Side-chain changes in a minibinder designed against a Fibrisoma HPt domain-containing protein

Target sequence: MTPQNQDTQQLMTVTLQGLQGDVTTLAPQANDLIEQWNKVLGEGYDTRDDVADELYQLKRVLAEGRIAQIASSLHTLCKLTRRAADTADEDTAAQLRQLADTLDDASARIAQSR

Starting binder sequence: SNLSPAELAALRAELRRQLAELAILVRAAERYPERVSKETVDRAIEALTRAIDEANEVGDEALEDESRENWRRLKRVRRKMP

A model of the two together, with the target as the first chain:
């Protein structure tokens, strides 16, 4: 288990916990989530920057309470996370794809419930 | 939404027209970044942020995706400006 896999597992735990409850619980953690994502992504700069930009977008829509846009931002993060997984090592890629699935499941759940 | 179908169609058409203009700016800023100011790029990023939100509100996924792609491209230009 590499340090990067440990960071990915921590990011997944925090994200899953926030998404399983009231999604507004992610708003106070947005800066920490951005930092954790920066630690996990070891692939080219544009992918990491694209994720960071989308996380700031998510932070904005969370603060504004825009439920449909929260769902859309989570779906976009899913796509960006899968793109990052395509260039990661095998163990990291597997964890990133699991994170992406978690993001997509949360996106679908939020879009349905609101 | 509270908009009629005719009002939604008009709004979608206006949003597509606005995105076409912003896309021209994004391409120009990518190709000639020394010819655009930080202020102009920042205003365009704000306009693209609104375009993403408005496309989402009218339920136009393709328009939202296109707006987001242009927004990301312009954010990349902005990061490279001193």
């Amino acid at each position: 288990m590499t340090p990067q896999n440990q960071d990915t597992q921590q990011l997944m735990t925090v994200t899953l916990q926030g998404l399983q409850g009231d999604v507004t619980t992610l708003a106070p953690q947005a800066n920490d989530l951005i930092e954790q994502w920066n630690k996990v992504l070891g692939e080219g700069y544009d992918t990491r920057d694209d994720v960071a930009d989308e996380l700031y977008q998510l932070k904005r829509v969370l603060a504004e309470g825009r439920i449909a846009q929260i769902a859309s931002s989570l779906h976009t993060l899913c796509k960006l996370t899968r793109r990052a997984a395509d260039t990661a090592d095998e163990d990291t890629a597997a964890q990133l794809r699991q994170l992406a699935d978690t993001l997509d499941d949360a996106s679908a759940r939020i879009a349905q419930s609101r | 939404s509270n908009l009629s179908p005719a009002e939604l169609a008009a709004l979608r058409a206006e949003l597509r027209r606005q995105l076409a203009e912003l896309a021209i700016l994004v391409r120009a800023a990518e190709r000639y970044p020394e010819r655009v100011s930080k202020e102009t790029v920042d205003r365009a990023i704000e306009a693209l942020t609104r375009a993403i939100d408005e496309a989402n509100e009218v339920g136009d996924e393709a328009l939202e995706d296109e707006s987001r792609e242009n927004w990301r491209r312009l954010k990349r230009v902005r990061r490279k400006m001193p």

All structures here are models, and whether a change strengthens, weakens or maintains binding is calculated rather than measured.

1. The first variant combines I52L, N56Y and R68K. In the starting binder, the initial baseline, I52 grazes target Q57 and N56 rests against target A68 and Q69. Binder R68 forms a salt bridge to target E54 and hydrogen bonds to target S72 and T76. Predicted affinity is lower, and the baseline stands. Binder Y56 gains a hydrogen bond to target S72 and L52 remains marginal, while K68 keeps only the salt bridge. Lysine lacks arginine's broad, branched head, and the lost hydrogen bonds may outweigh the gains.

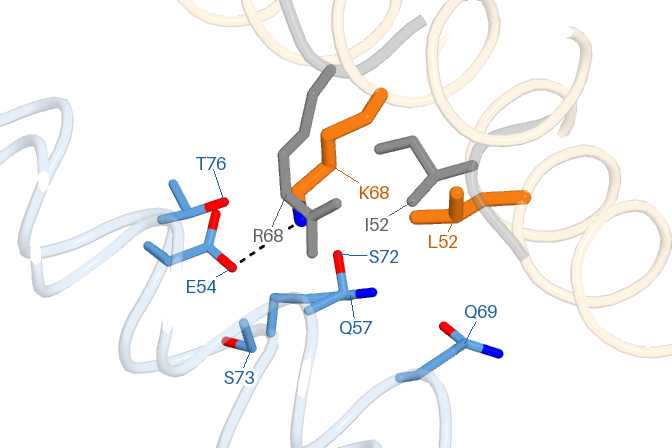
R68K and I52L near target E54, Q57, S72 and T76, with old side chains gray, new ones orange and target residues blue. Each close-up shows one of several predicted models, with close polar atoms joined by dashes; a bond that most other predictions lack is treated as absent in the text.

2. The next changes are E57D, E64R and R79H. Binder E57 pairs with target R66, binder E64 hydrogen-bonds to target S72, and binder R79 bridges target D49 and D53. The calculation strongly disfavors this variant, and no reliable complex emerges. Histidine, shorter and mostly uncharged, probably cannot replace arginine between the aspartates, although the charge reversal at binder position 64 could also matter.

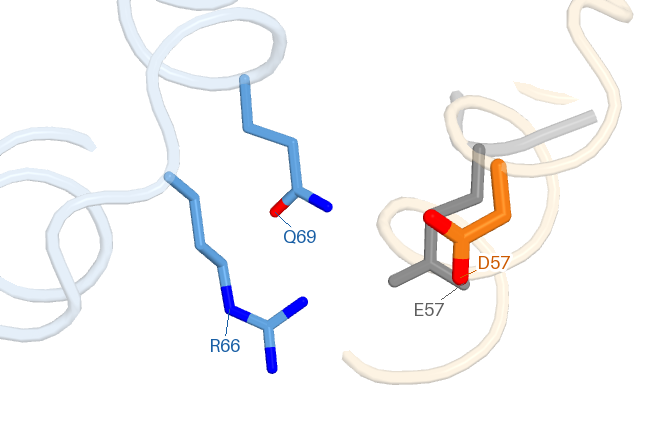
E57D, laid onto the baseline pose, near target R66 and Q69.

3. K75F and R76K alter the binder's third helix, where K75 lies against target D53, and R76 touches target D46 and pairs with target D50. Predicted binding is much weaker, with the binder's placement uncertain. Phenylalanine offers these carboxylates no polar partner, and lysine may not reproduce arginine's geometry despite keeping its charge.

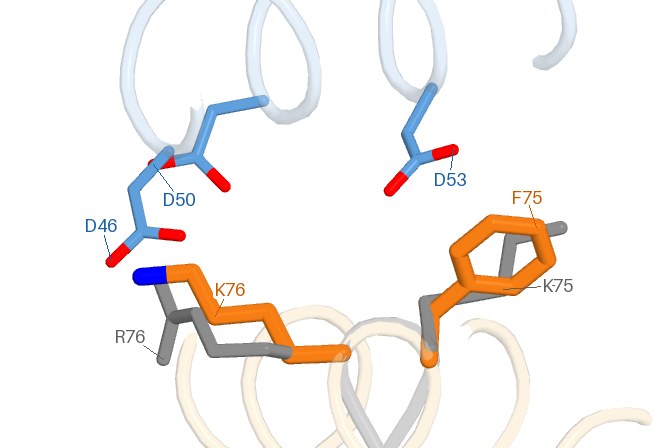
R76K and K75F, laid onto the baseline pose, near target D46, D50 and D53.

4. D53E and N56E put two glutamates in the binder's second helix. Binder D53 pairs with target R60 and lies close to the like-charged target E64, and both it and N56 touch target Q69. The predicted effect is strongly negative, leaving no trustworthy model of the contacts. A longer acid may fit poorly at position 53, or a charge at 56 may be costly beside the nonpolar target A68.

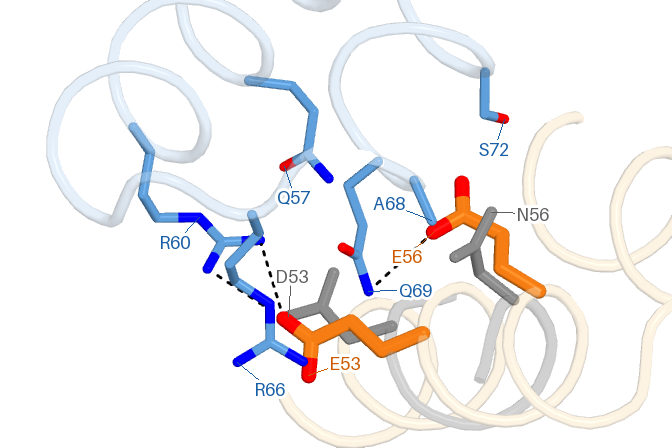
D53E and N56E near target R60, R66, A68 and Q69.

5. D53Q neutralizes the binder's partner for target R60, and R79E reverses the charge that holds target D49 and D53. This variant is far inferior by the score and has no dependable docking arrangement. Repulsion between the new glutamate and the two aspartates is a plausible cause, though it is not isolated.

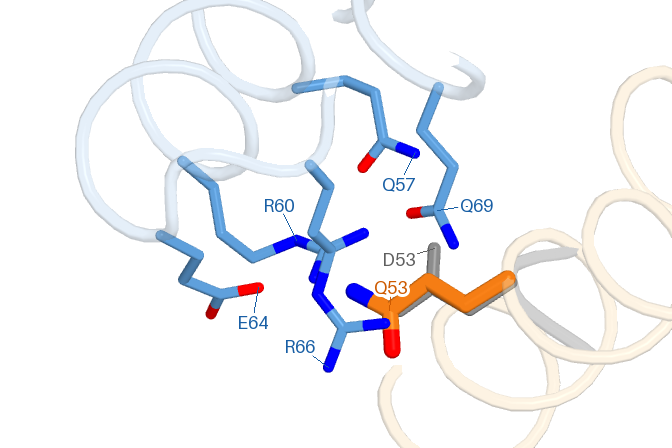
D53Q, laid onto the baseline pose, near target R60, E64 and Q69.

6. I52R replaces a binder residue that only brushes target Q57, and K75M removes the amine beside target D53. Predicted affinity is much lower, and the model cannot place the binder with confidence. As with phenylalanine in variant 3, position 75 becomes nonpolar next to an acid, although the arginine might also disturb the binder's own packing.

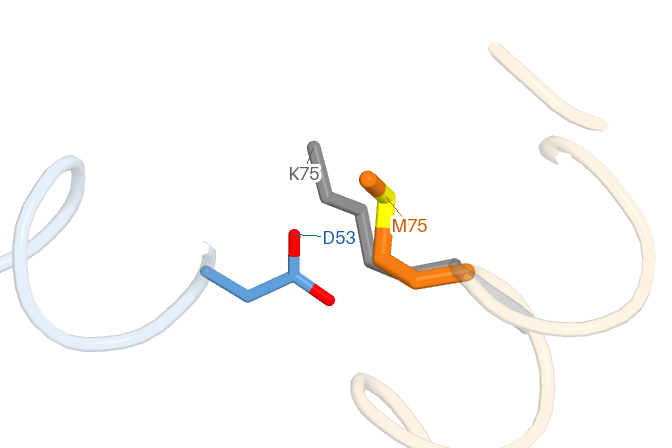
K75M, laid onto the baseline pose, near target D53.

7. R72Y is paired with K75N. Binder R72 lies against target D50 but also near the positive target R83, while K75 touches target D53 without a salt bridge. The calculation favors this variant, which becomes the baseline. Binder Y72 covers target D50 and D53 and hydrogen-bonds to target E54, and N75 hydrogen-bonds to target D53. Neutral donors appear to suit this part of the acidic surface, and relief of the repulsion from R83 may help, but the two contributions cannot be separated here.

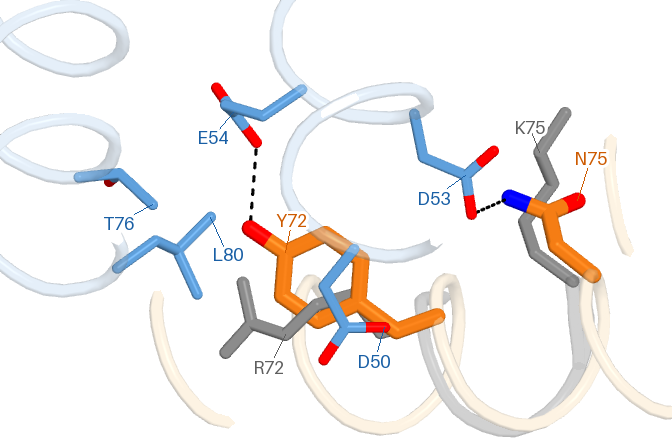
R72Y and K75N near target D50, D53 and E54.

8. The changes are D53G and E69L. In the new baseline, binder D53 bridges target R60 and R66 and makes a backbone hydrogen bond with target Q69, whereas binder E69 has no persistent contact. Predicted binding is essentially unchanged, so the baseline is kept. Binder G53 only skims target Q69, L69 makes no steady contact, and N56 gains one with target A68. The salt bridges seem dispensable, perhaps because they are offset by repulsion from target E64.

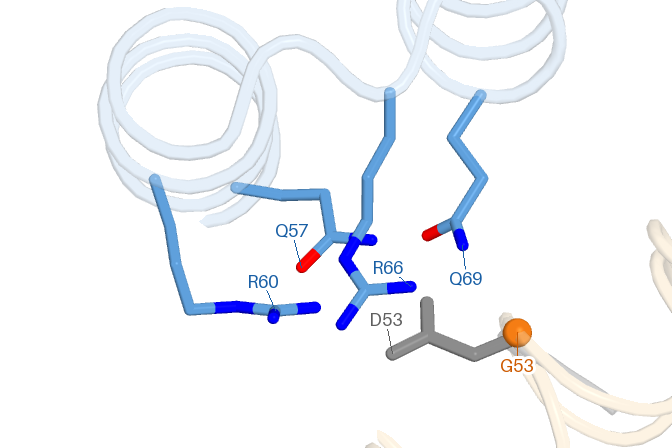
D53G near target Q57, R60, R66 and Q69.

9. T49V, E57I and R76M make three binder positions hydrophobic. T49 rests on target R60, E57 now only grazes target R66 and Q69, and R76 pairs with target D50. The predicted effect is large and negative, and no credible complex results. Losing the salt bridge to D50 is a likely contributor, since methionine supplies length but no charge.

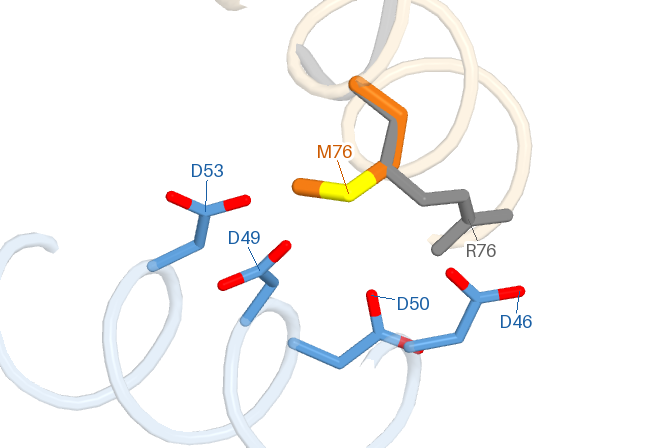
R76M, laid onto the baseline pose, near target D46, D49, D50 and D53.

10. N56Q and E57W enlarge neighboring binder residues, the first lying against target Q69 and the second at the fringe of target R66 and Q69. By the score this variant is much inferior, and its position on the target is unresolved. Crowding around Q69 is possible, but there are no dependable contacts to show it.

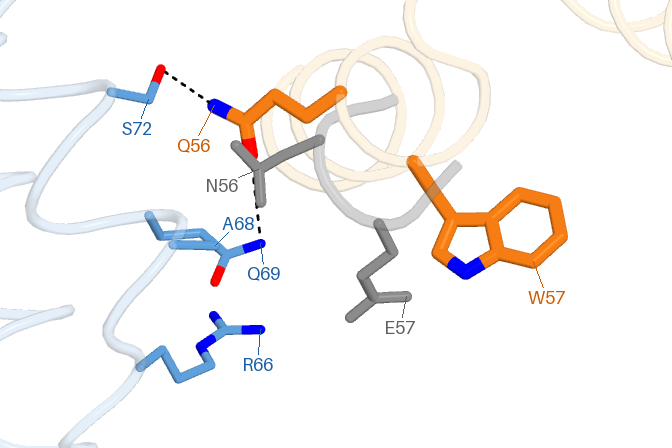
N56Q and E57W near target R66, A68, Q69 and S72.

11. N56V and E57D revisit those two positions beside target Q69, together with W71F, where the binder's tryptophan lies on target D53 and Q57. Predicted affinity is higher, and all three changes enter the baseline. Binder V56 fits against target A68, Q69 and S72, D57 hydrogen-bonds to target Q69, and F71 keeps the tryptophan's partners. Binder R68 also gains a hydrogen bond to target T76, while N75 loses its bond to target D53. Compact side chains may let the helices seat more closely. The presence of E57D here suggests that the other changes account for the loss in variant 2.

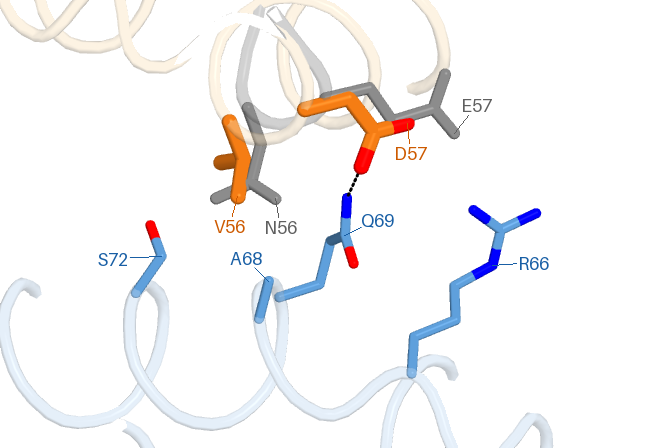
N56V and E57D near target R66, A68, Q69 and S72.

12. D53F, E64L and R76N replace the binder's partners for target R60 and R66, target S72 and target D50, respectively. The variant is heavily disfavored by the calculation, which yields no convincing bound arrangement. Since variant 8 tolerates losing the aspartate, the bulk of phenylalanine or the loss of R76 seems a likelier cause than the missing charge at position 53.

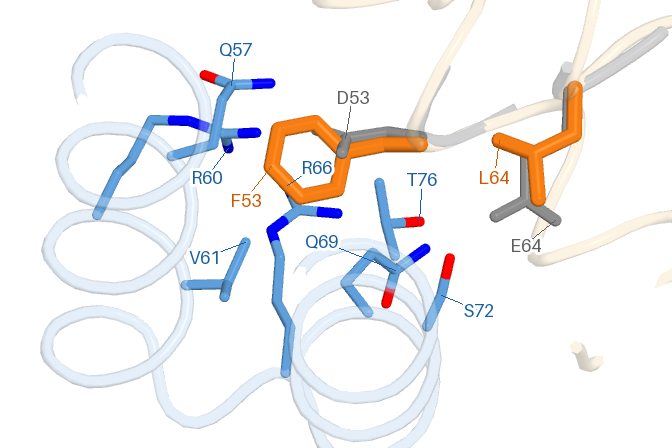
D53F and E64L, laid onto the baseline pose, near target R60, R66, Q69 and S72.

13. D53E lengthens the binder's acid between target R60 and R66, and R68V shortens the residue that reaches target E54, S72 and T76. Predicted binding is far weaker, and the geometry of the complex is uncertain. Valine can make none of the arginine's polar contacts, which fits the milder loss with lysine in variant 1. However, D53E also occurs in variant 4 and may share responsibility.

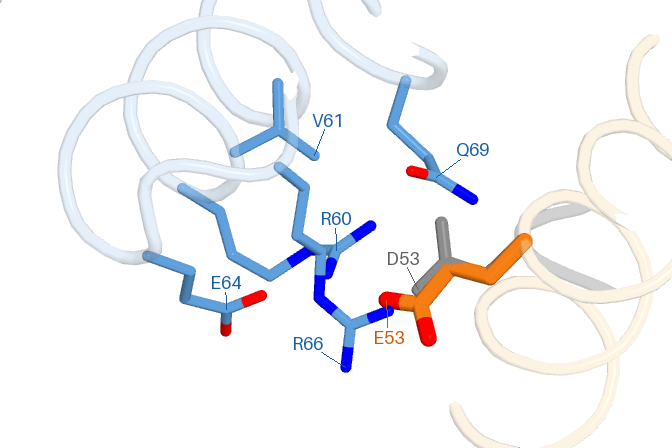
D53E, laid onto the baseline pose, near target R60, E64, R66 and Q69.

14. A6G and Q18E fall in the binder's first helix, where neither residue has a lasting contact with the target. The predicted effect is neutral, and the baseline is retained. The replacements make no steady contacts either, consistent with a helix that serves as scaffold.

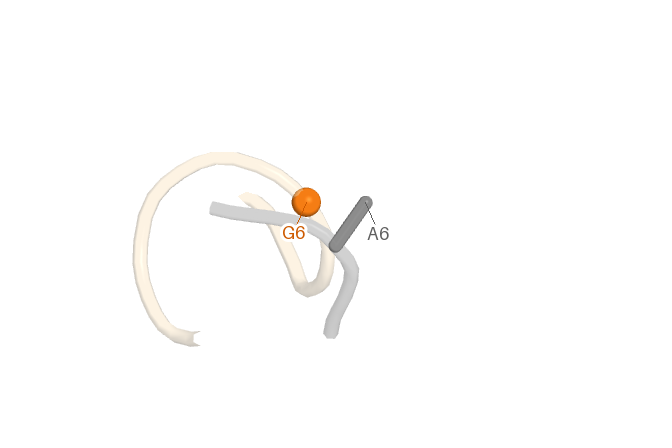
A6G, with no target residue close enough to be drawn.

15. The variant carries T49R, D57L and E64T. Binder T49 touches target R60, while D57 and E64 hydrogen-bond to target Q69 and S72, respectively. It is level with the baseline by the score and is not adopted. Both hydrogen bonds disappear and binder R49 sits against the like-charged target R60, but binder E61 gains a salt bridge to target K79. That gain may compensate, or these positions may simply contribute little.

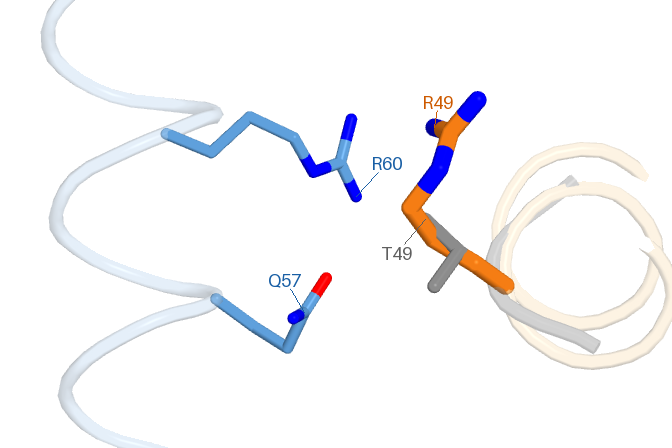
T49R near target Q57 and R60.

16. T49S trims the binder residue resting on target R60, and E64Q neutralizes the one bonded to target S72. Predicted affinity stays about the same, as does the choice of baseline. Binder S49 hydrogen-bonds to target Q57 and R60, and Q64 keeps the bond to S72, which evidently needs no charge. Binder R50 pairs with target E64 but approaches target R60, and F71 leaves target Q57, so gains and losses may cancel.

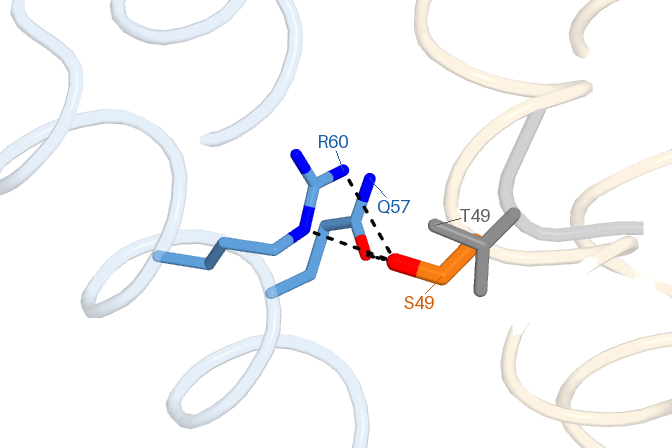
T49S near target Q57 and R60.

17. D53N removes the binder's charge between target R60 and R66, and F71M replaces the ring lying on target D53 and Q57. The calculation shows no clear preference, and the baseline remains. Binder N53 gives up both salt bridges but hydrogen-bonds to target Q57 and retains its contacts with target Q69. Binder M71 only skims target D53 and E54. Together with variant 8, this suggests that small size matters more than charge at position 53.

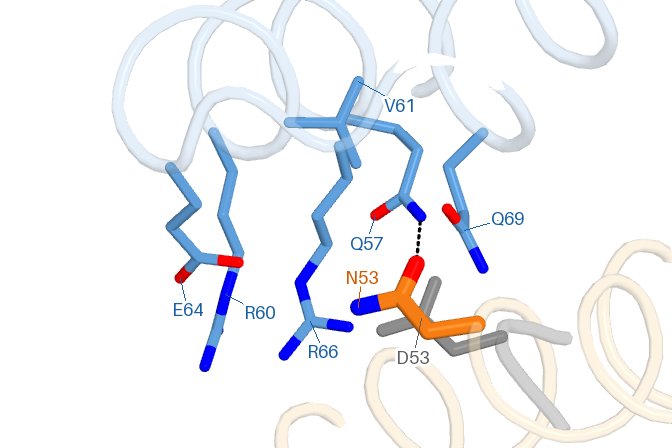
D53N near target Q57, R60, R66 and Q69.

18. F71W and Y72R restore two starting residues. Binder F71 lies on target D53 and Q57, and Y72 covers target D50 and D53 while bonding to target E54. Predicted binding is comparable, and the baseline is kept. Binder W71 has the phenylalanine's partners, R72 again lies near target D50 and R83, and N75 recovers its hydrogen bond to target D53. Unless the two reversions offset each other, the earlier gains probably owe more to positions 56, 57 and 75.

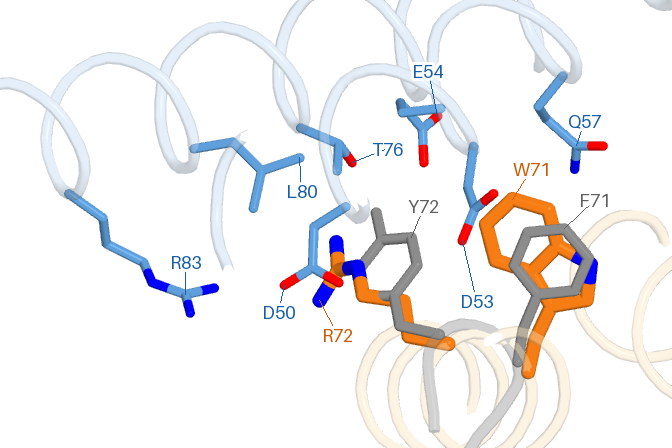
Y72R and F71W near target D50, D53, E54, Q57 and R83.

The best design overall is variant 11, which carries N56V, E57D, W71F, R72Y and K75N. Its predicted binding is far stronger than that of the starting binder, and its interface is modelled with confidence.

Final binder sequence: SNLSPAELAALRAELRRQLAELAILVRAAERYPERVSKETVDRAIEALTRAIDEAVDVGDEALEDESRENFYRLNRVRRKMP

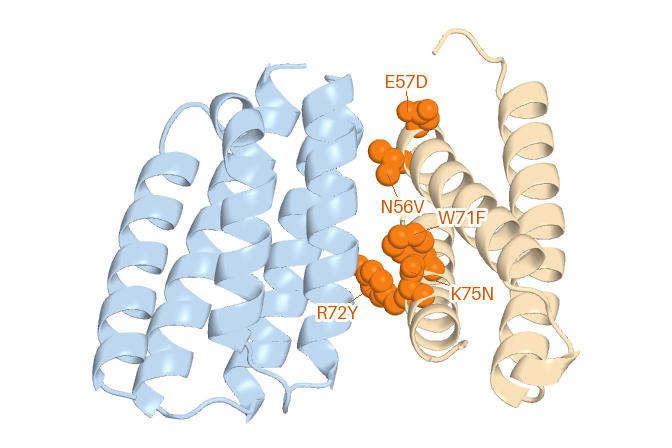
The final complex, with the target pale blue, the binder pale orange and side chains that differ from the start shown as orange spheres.

Against this target, the predictions favor a binder whose third helix meets the acidic surface with arginines: R68 for target E54, S72 and T76, R76 for target D50, and R79 for target D49 and D53. Every variant replacing one of them is disfavored, even with lysine, although each also contains other changes. Binder position 75 appears to want a small hydrogen-bond donor such as asparagine, rather than a hydrophobic residue, beside target D53.

On the second helix, the predictions favor a compact valine at binder position 56, against target A68, Q69 and S72, and a small residue at 53, where aspartate, asparagine and glycine are all accommodated. Aspartate at 57 supplies a hydrogen bond to target Q69, though leucine is tolerated. Binder positions 49, 64, 71 and 72 accept some variety. The changes to avoid, by these calculations, are longer or bulkier side chains at 53 and 56, and nonpolar or acidic replacements for the residues that engage the target's aspartates at 75, 76 and 79.